Scientist: The target is a HicA family toxin from an unclassified Planctomycetota bacterium. The site mixes greasy side chains on strands and a helix with charged residues. How does a nanobody cover the grease without stranding polar groups away from water?

Target: MAERVPFGLVLELLESHGWRLQRIVQPYRIFTKGRELPILIPVEDKMVSTVYVDKIERILRTEGESE

Starting nanobody: EVQLVESGGGLVQPGGSLRLSCAASGRTSSIDAFAWFRQAPGQEREFVAGILTSGDYPLYADSVRGRFTNSRDNSKNTLYLQMNSLRAEDTAVYYCAAVRKLGLFIAHLLEEVDYWGQGTLVTVSS

Backbone model:
């Protein structure tokens, strides 16, 4: 069973890596950072699937190592 | 299946304009995004512009922002890429692409493409 977390936690995670919420195009919350291509977060009932959170954390960790 | 057919490529001088078209047919109702990629000789395909079918929201690579405009005509199931202020570095084969299920990172969109067109050549040269 896939768990979900409140979008607020995902927002804090992305903001801590320099991403900012730029726009909502349902079901996506669209995040931007400088010249980077966007990140699109599907949100349902103010919740985000843990599958997406795990992917975000993994990729953001790698991005931080490269910077 | 989805079929994509590009047209509109050609030879143009620097500073000129071209409009690319991509006719989509087949089961297009299940597509989350359409995109344009380009590939110059010896280079990897790179994202140029995209459009989310939810809300027709356009996305642009930084190198083309302000010069290229992506749009979709729902009645003809056709995508357009208006390319203005063309430069030599825009020379490439341009590909239309369709993505059934969009992932989280547009930077990884290339790996999510399900359908490709044949490509149309754009040459920007004096």
């Amino acid at each position: 069973m896939a768990e979900r977390v409140p979008f607020g936690l995902v927002l804090e995670l992305l903001e801590s890596h320099g991403w900012r919420l730029q726009r909502i195009v349902q079901p996506y919350r669209i995040f931007t950072k400088g010249r980077e291509l966007p990140i699109l977060i599907p949100v349902e009932d103010k919740m985000v699937s843990t599958v997406y959170v795990d992917k975000i954390e993994r990729i953001l960790r790698t991005e931080g190592e490269s910077e | 299946e989805v079929q994509l057919v590009e047209s509109g490529g050609g030879l143009v001088q620097p500073g000129g304009s071209l409009r690319l078209s991509c006719a989509a047919s087949g089961r297009t109702s299940s597509i989350d995004a359409f995109a344009w990629f380009r590939q110059a000789p010896g280079q990897e395909r790179e994202f140029v512009a995209g459009i989310l079918t939810s809300g027709d929201y356009p996305l642009y690579a930084d190198s083309v922002r302000g010069r290229f405009t992506n749009s979709r005509d729902n009645s003809k199931n056709t995508l357009y890429l208006q390319m203005n202020s063309l430069r030599a570095e825009d020379t490439a084969v341009y590909y239309c692409a369709a993505v059934r299920k969009l992932g989280l990172f547009i930077a990884h969109l290339l790996e999510e493409v399900d359908y490709w067109g044949q490509g149309t050549l754009v040459t920007v040269s004096s």

Colleague: It starts with CDR2 against the strands and CDR3 reaching from strand edge to helix. Nothing here has been made or tested; structures and binding effects are predictions. Numbering is sequential along each chain.

Scientist: How does Tyr57→Glu, in the binder's CDR2, change affinity?

Colleague: It probably lowers it greatly. Tyrosine rests on the target's Arg23, Val25 and Ile30, while the mutant has no reliable modelled placement. A carboxylate presumably covers that largely nonpolar patch poorly, even beside an arginine.

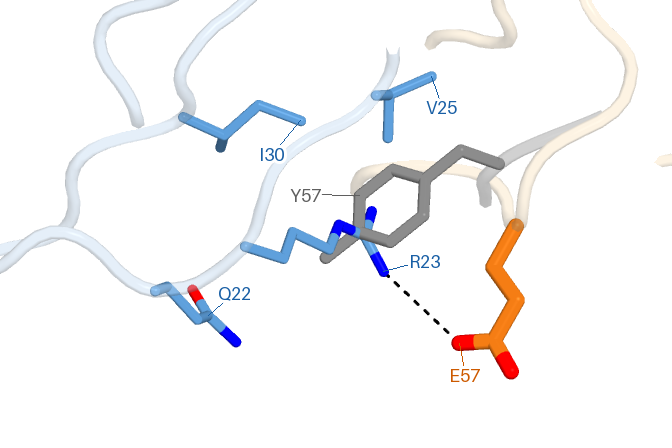
Tyr57→Glu near target Arg23, Val25 and Ile30, with the old side chain gray, the new orange and target residues blue. In every panel, a dashed line is a polar contact in that particular model; the text follows the consensus of the predictions, so the two can differ.

Scientist: How does Gly103→Phe, in CDR3, alter recognition?

Colleague: Predicted recognition worsens. Glycine grazes target Leu40. The ring reaches target Lys55, which binder Leu104 releases. Despite new contacts elsewhere, the loop may accommodate bulk here poorly.

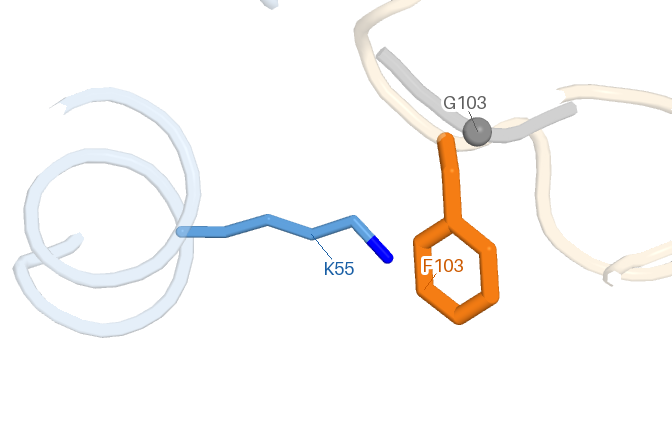
Gly103→Phe with target Lys55.

Scientist: How's binding affected by Ile106→Leu, also in CDR3?

Colleague: Negatively, in the predictions. Isoleucine lies against target Leu37, Pro38 and Leu40, with a backbone hydrogen bond to Pro38. Leucine leaves the docking uncertain. Isoleucine branches nearer the backbone, which may favor the extended shape this pairing needs.

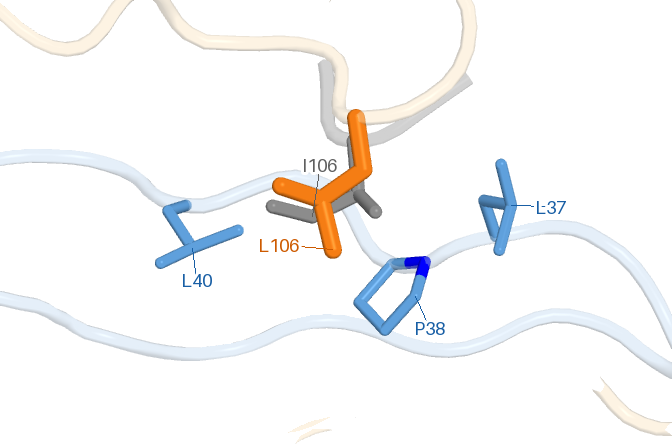
Ile106→Leu with target Leu37, Pro38 and Leu40.

Scientist: What would you expect from Leu59→Ile in CDR2?

Colleague: Stronger binding, probably. Leucine only brushes target Pro38, whereas isoleucine settles against it, apparently placing its branch better. This mutant becomes the baseline.

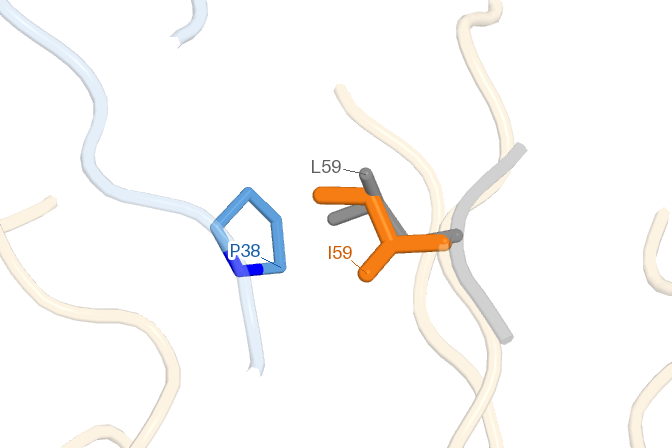
Leu59→Ile with target Pro38.

Scientist: Is Phe105→Leu, in CDR3, likely to strengthen binding?

Colleague: No, it probably weakens it sharply. The ring contacts target Ile39, Lys55, Ile56 and Ile59; leucine keeps only Ile39 and Ile59. Binder Ile106 also loses its backbone bond, suggesting that underfilling this pocket unsettles the loop.

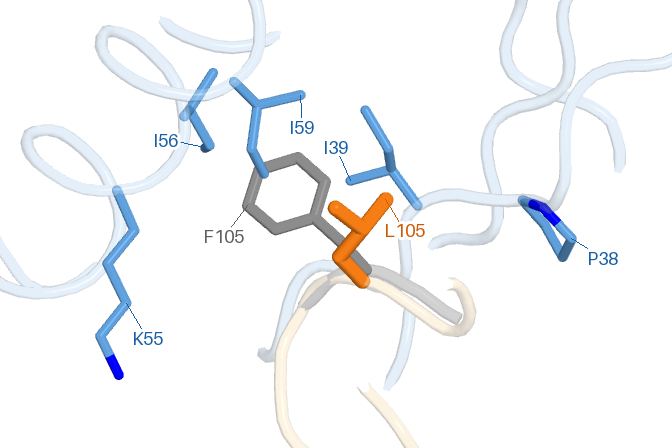
Phe105→Leu with target Ile39, Lys55, Ile56 and Ile59.

Scientist: How do Lys101→Tyr, Leu102→Ala and Phe105→Tyr together in CDR3 change affinity?

Colleague: They probably lower it substantially. Position 101 goes from no stable contact to skimming target Tyr52. Alanine gives up leucine's hold on target Tyr28 and Leu40, and Tyr105 trades target Lys55 and Ile56 for Trp19. Nonpolar coverage seems poorer, though the blame can't be divided.

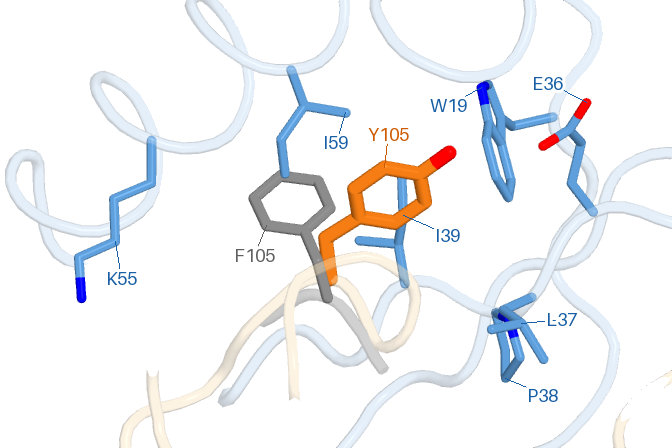
Phe105→Tyr with target Trp19, Ile39, Lys55 and Ile59.

Scientist: How do Leu52→Met and Ser54→Ile in CDR2, with Leu104→Val in CDR3, alter recognition?

Colleague: Predicted recognition becomes much worse. Methionine adds target Val25 and Tyr28 to Leu40. Ile54 exchanges a hydrogen bond to target Gln26's backbone for contact with Val25. The shorter Val104 loses target Pro42 and Lys55. No single cause is isolated.

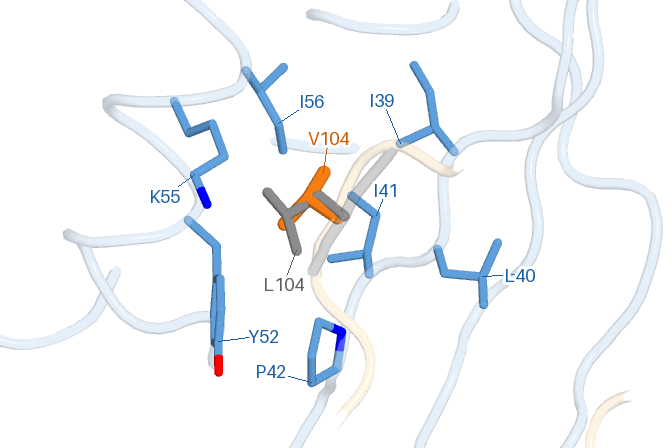
Leu104→Val with target Pro42, Tyr52, Lys55 and Ile56.

Scientist: How's binding affected by Ser54→Val alone?

Colleague: It isn't, really, as modelled. The bond to target Gln26 gives way to packing against Tyr28, perhaps an even trade. The baseline keeps serine.

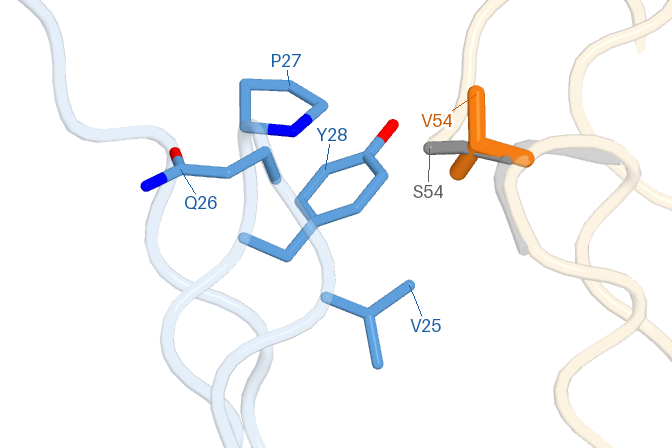
Ser54→Val with target Gln26 and Tyr28.

Scientist: What would you expect from Ile59→Leu, Leu104→Val and Ile106→Leu together?

Colleague: Much weaker binding, likely. Binder Leu59 leaves target Pro38, Val104 again loses Pro42 and Lys55, and Leu106 loses Leu37. Backbone bonds survive, so looser packing is a plausible cause. Leucine at 59 and at 106 each already fares worse separately.

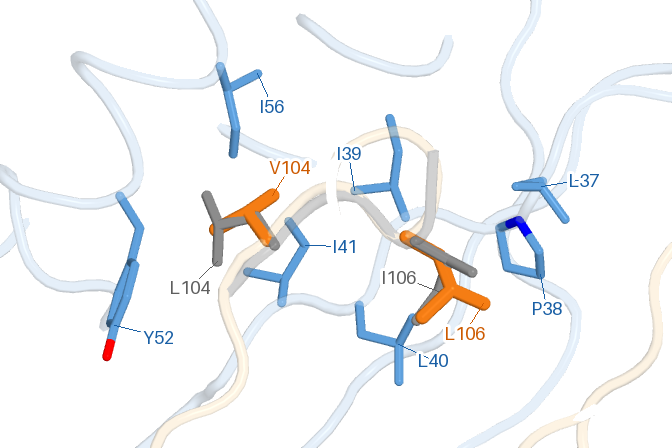
Leu104→Val and Ile106→Leu with target Leu37, Pro38, Leu40, Tyr52 and Ile56.

Scientist: Is Gly103→Leu likely to strengthen binding?

Colleague: No, it probably weakens it considerably. Glycine's slight touch on target Leu40 disappears, leucine finds no lasting partner, and binder Ala107 leaves target Leu37. As with phenylalanine, I suspect the loop needs glycine's backbone freedom.

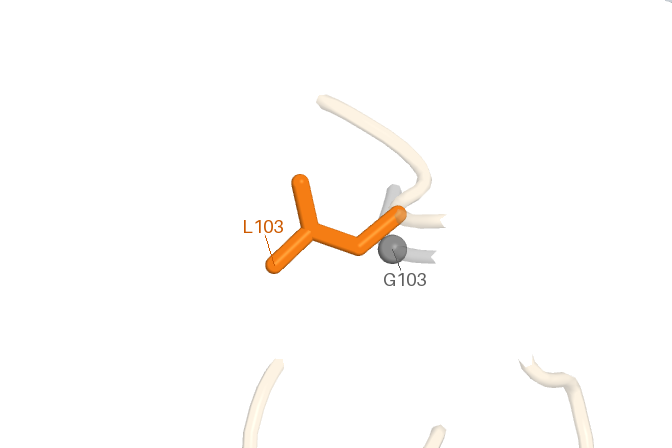
Gly103→Leu, with no target residue close enough to draw.

Scientist: How does Leu104→Gly change affinity?

Colleague: It probably raises it. Leucine's contacts with target Pro42, Tyr52, Lys55 and Ile56 vanish, but the backbone bond to Leu40 stays. Binder Phe105 exchanges target Lys55 for Trp19 and Leu60, and binder Ile59 gains target Leu40. Removing the side chain seemingly lets the neighboring ring sink deeper. This is the new baseline.

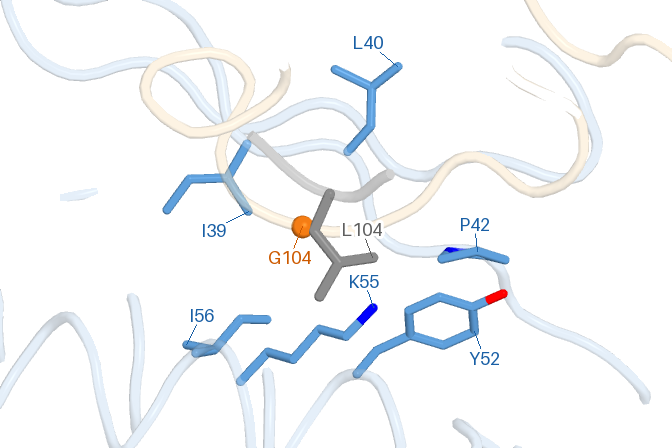
Leu104→Gly with target Leu40, Pro42, Tyr52, Lys55 and Ile56.

Scientist: How does Leu102→Pro alter recognition?

Colleague: Predicted recognition worsens greatly. Packing on target Tyr28 and Leu40 is replaced by a backbone hydrogen bond to Tyr52. Binder Glu111 gains a salt bridge to target Arg58, but Phe105 loses Trp19 and Leu60. In this setting, proline's rigidity may redirect the loop.

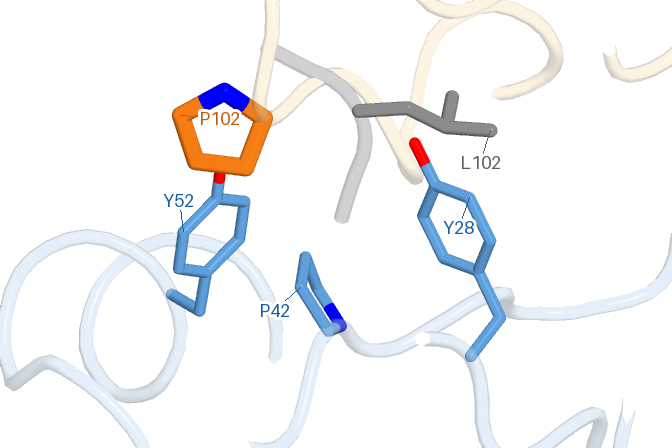
Leu102→Pro with target Tyr28, Pro42 and Tyr52, the old binder overlaid on the new pose.

Scientist: How's binding affected by Asp32→Tyr, in CDR1?

Colleague: Very negatively, by prediction. Aspartate hydrogen-bonds to target Tyr28, which the new ring hardly meets. Binder Phe105 again loses target Trp19 and Leu60, and Ile106 its backbone bond. Bulk here may disturb CDR3.

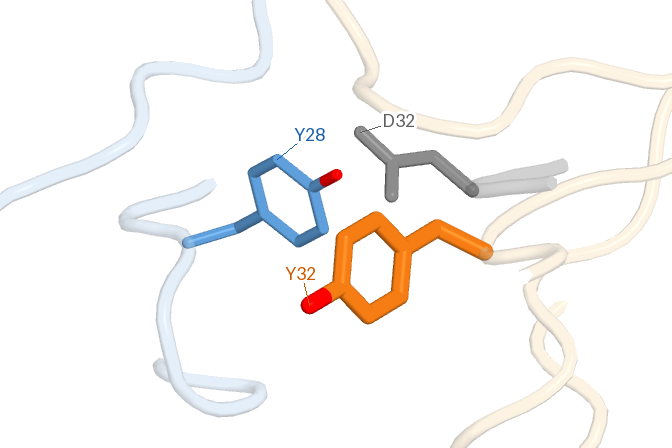
Asp32→Tyr with target Tyr28.

Scientist: What would you expect from Ile59→Asn in the binder?

Colleague: Far weaker binding, likely. Isoleucine covers target Pro38 and Leu40; with asparagine, no dependable arrangement emerges. Those nonpolar side chains offer an amide no hydrogen bonds to replace water's.

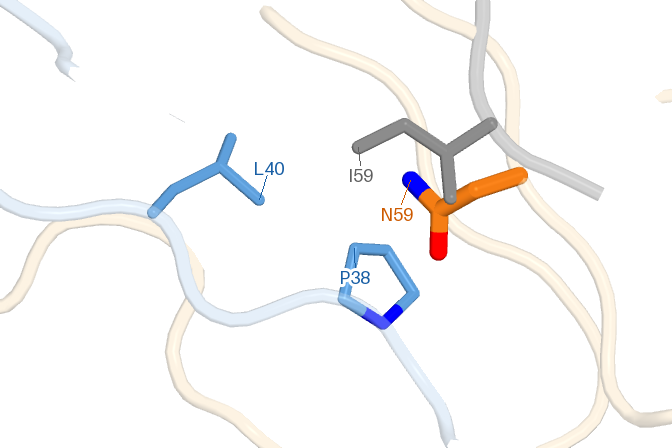
Ile59→Asn with target Pro38 and Leu40.

Scientist: Are Asp32→Gly and Ala33→Leu in CDR1, plus Leu102→Pro, likely to strengthen binding?

Colleague: Yes, likely, and they enter the baseline. Gly32 loses the bond to target Tyr28, while position 33, previously out of steady contact, grazes target Leu40. Pro102 keeps Tyr28 but drops Leu40, as does binder Ile59. These contacts don't explain the gain. Since proline alone fares badly, the CDR1 mutations perhaps help accommodate it.

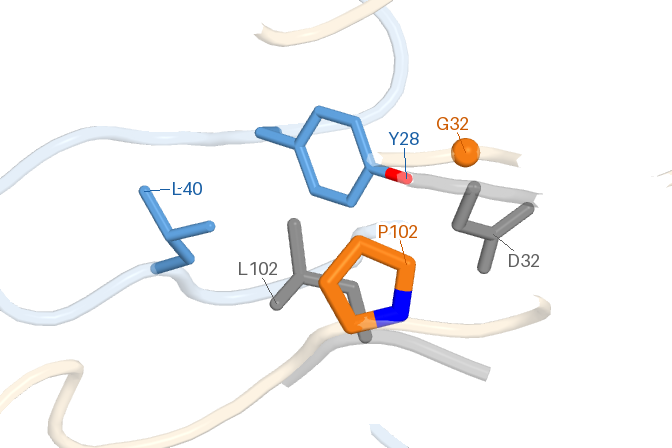
Leu102→Pro and Asp32→Gly with target Tyr28 and Leu40.

Scientist: How do Asp56→Gly in CDR2, with Gly104→Ile and His108→Glu in CDR3, change affinity?

Colleague: They probably lower it steeply. Binder position 56 makes no stable contact either way. Ile104 adds packing from target Leu40 to the helix, but Phe105 loses Trp19 and Leu60, and Ile106 its backbone bond. Glu108 largely abandons histidine's contact with target Ile59. Crowding at 104 would fit, though it isn't isolated.

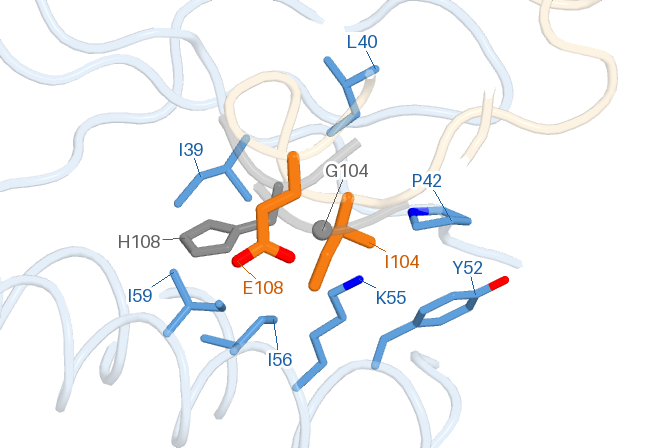
Gly104→Ile and His108→Glu with target Leu40, Tyr52, Lys55, Ile56 and Ile59.

Scientist: How do Leu33→Ile, Ser54→Arg and Ile106→His alter recognition?

Colleague: Predicted recognition deteriorates severely, and the binder shifts. Ile33 meets target Tyr28 instead of Leu40, and Arg54 leans on Gln26 without serine's bond. His106 leaves target Leu37, Pro38 and Leu40 for Ile39 and Ile59, while Gly104 loses its backbone bond. Together they appear to disrupt the strand pairing.

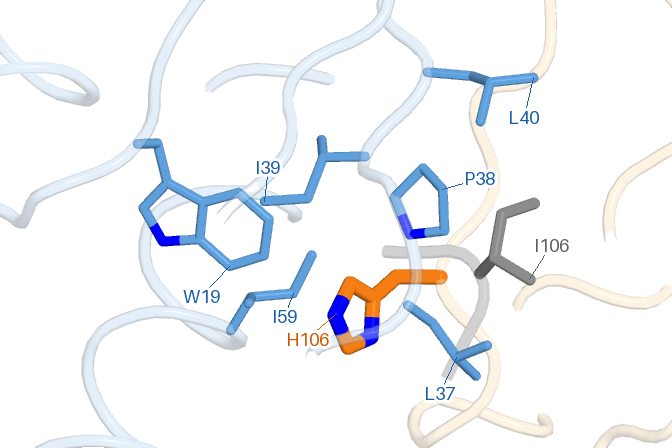
Ile106→His with target Leu37, Pro38, Ile39, Leu40 and Ile59.

Scientist: How's binding affected by Phe105→Tyr alone?

Colleague: The predicted effect is strongly negative. The ring keeps target Ile39 and Ile59 and gains Lys55 and a backbone bond to Leu40, but loses Trp19, Ile56 and Leu60. The hydroxyl is presumably costly to bury. The baseline stands.

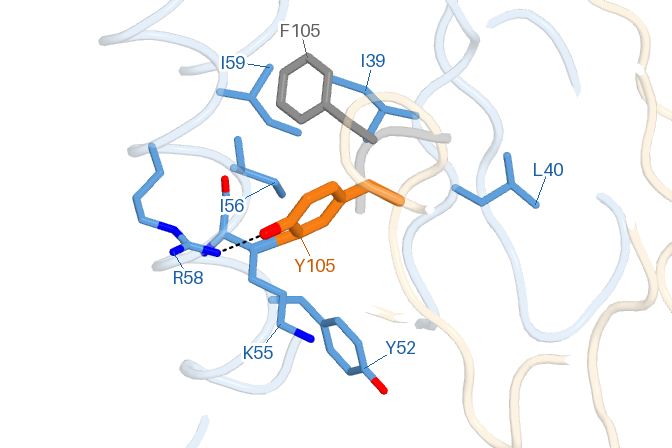
Phe105→Tyr with target Ile39, Leu40, Lys55, Ile56 and Ile59.

Scientist: Which design comes out best overall?

Colleague: The one carrying Asp32→Gly, Ala33→Leu, Leu59→Ile, Leu102→Pro and Leu104→Gly. It is predicted to bind far better than the start, with a confidently modelled interface.

Final nanobody: EVQLVESGGGLVQPGGSLRLSCAASGRTSSIGLFAWFRQAPGQEREFVAGILTSGDYPIYADSVRGRFTNSRDNSKNTLYLQMNSLRAEDTAVYYCAAVRKPGGFIAHLLEEVDYWGQGTLVTVSS

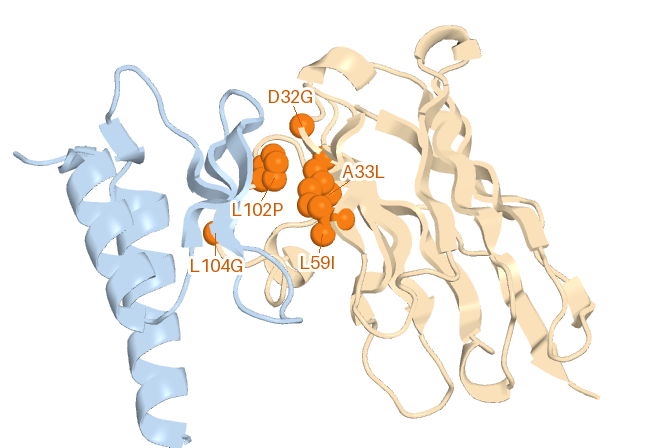
The final complex, target pale blue and binder pale orange, with side chains that differ from the start as orange spheres.

Scientist: So what does this target want?

Colleague: The predictions favor binder Phe105 seated among target Trp19, Ile39, Ile56, Ile59 and Leu60, flanked by backbone bonds from Gly104 to target Leu40 and Ile106 to target Pro38. They favor glycine at binder positions 103 and 104, isoleucine at 59 and 106 against Pro38, and Tyr57 over the target's strands. Position 54 tolerates serine or valine. Salt bridges from binder Asp62 and Glu112 to target Arg35 and Lys55 are present, though their value is unexamined.

The predictions argue against shrinking or hydroxylating Phe105, glutamate at 57, asparagine at 59, a bulky ring at 32, and Pro102 without its CDR1 partners. Extra contacts are a poor bargain when they come with a shallower seat for Phe105.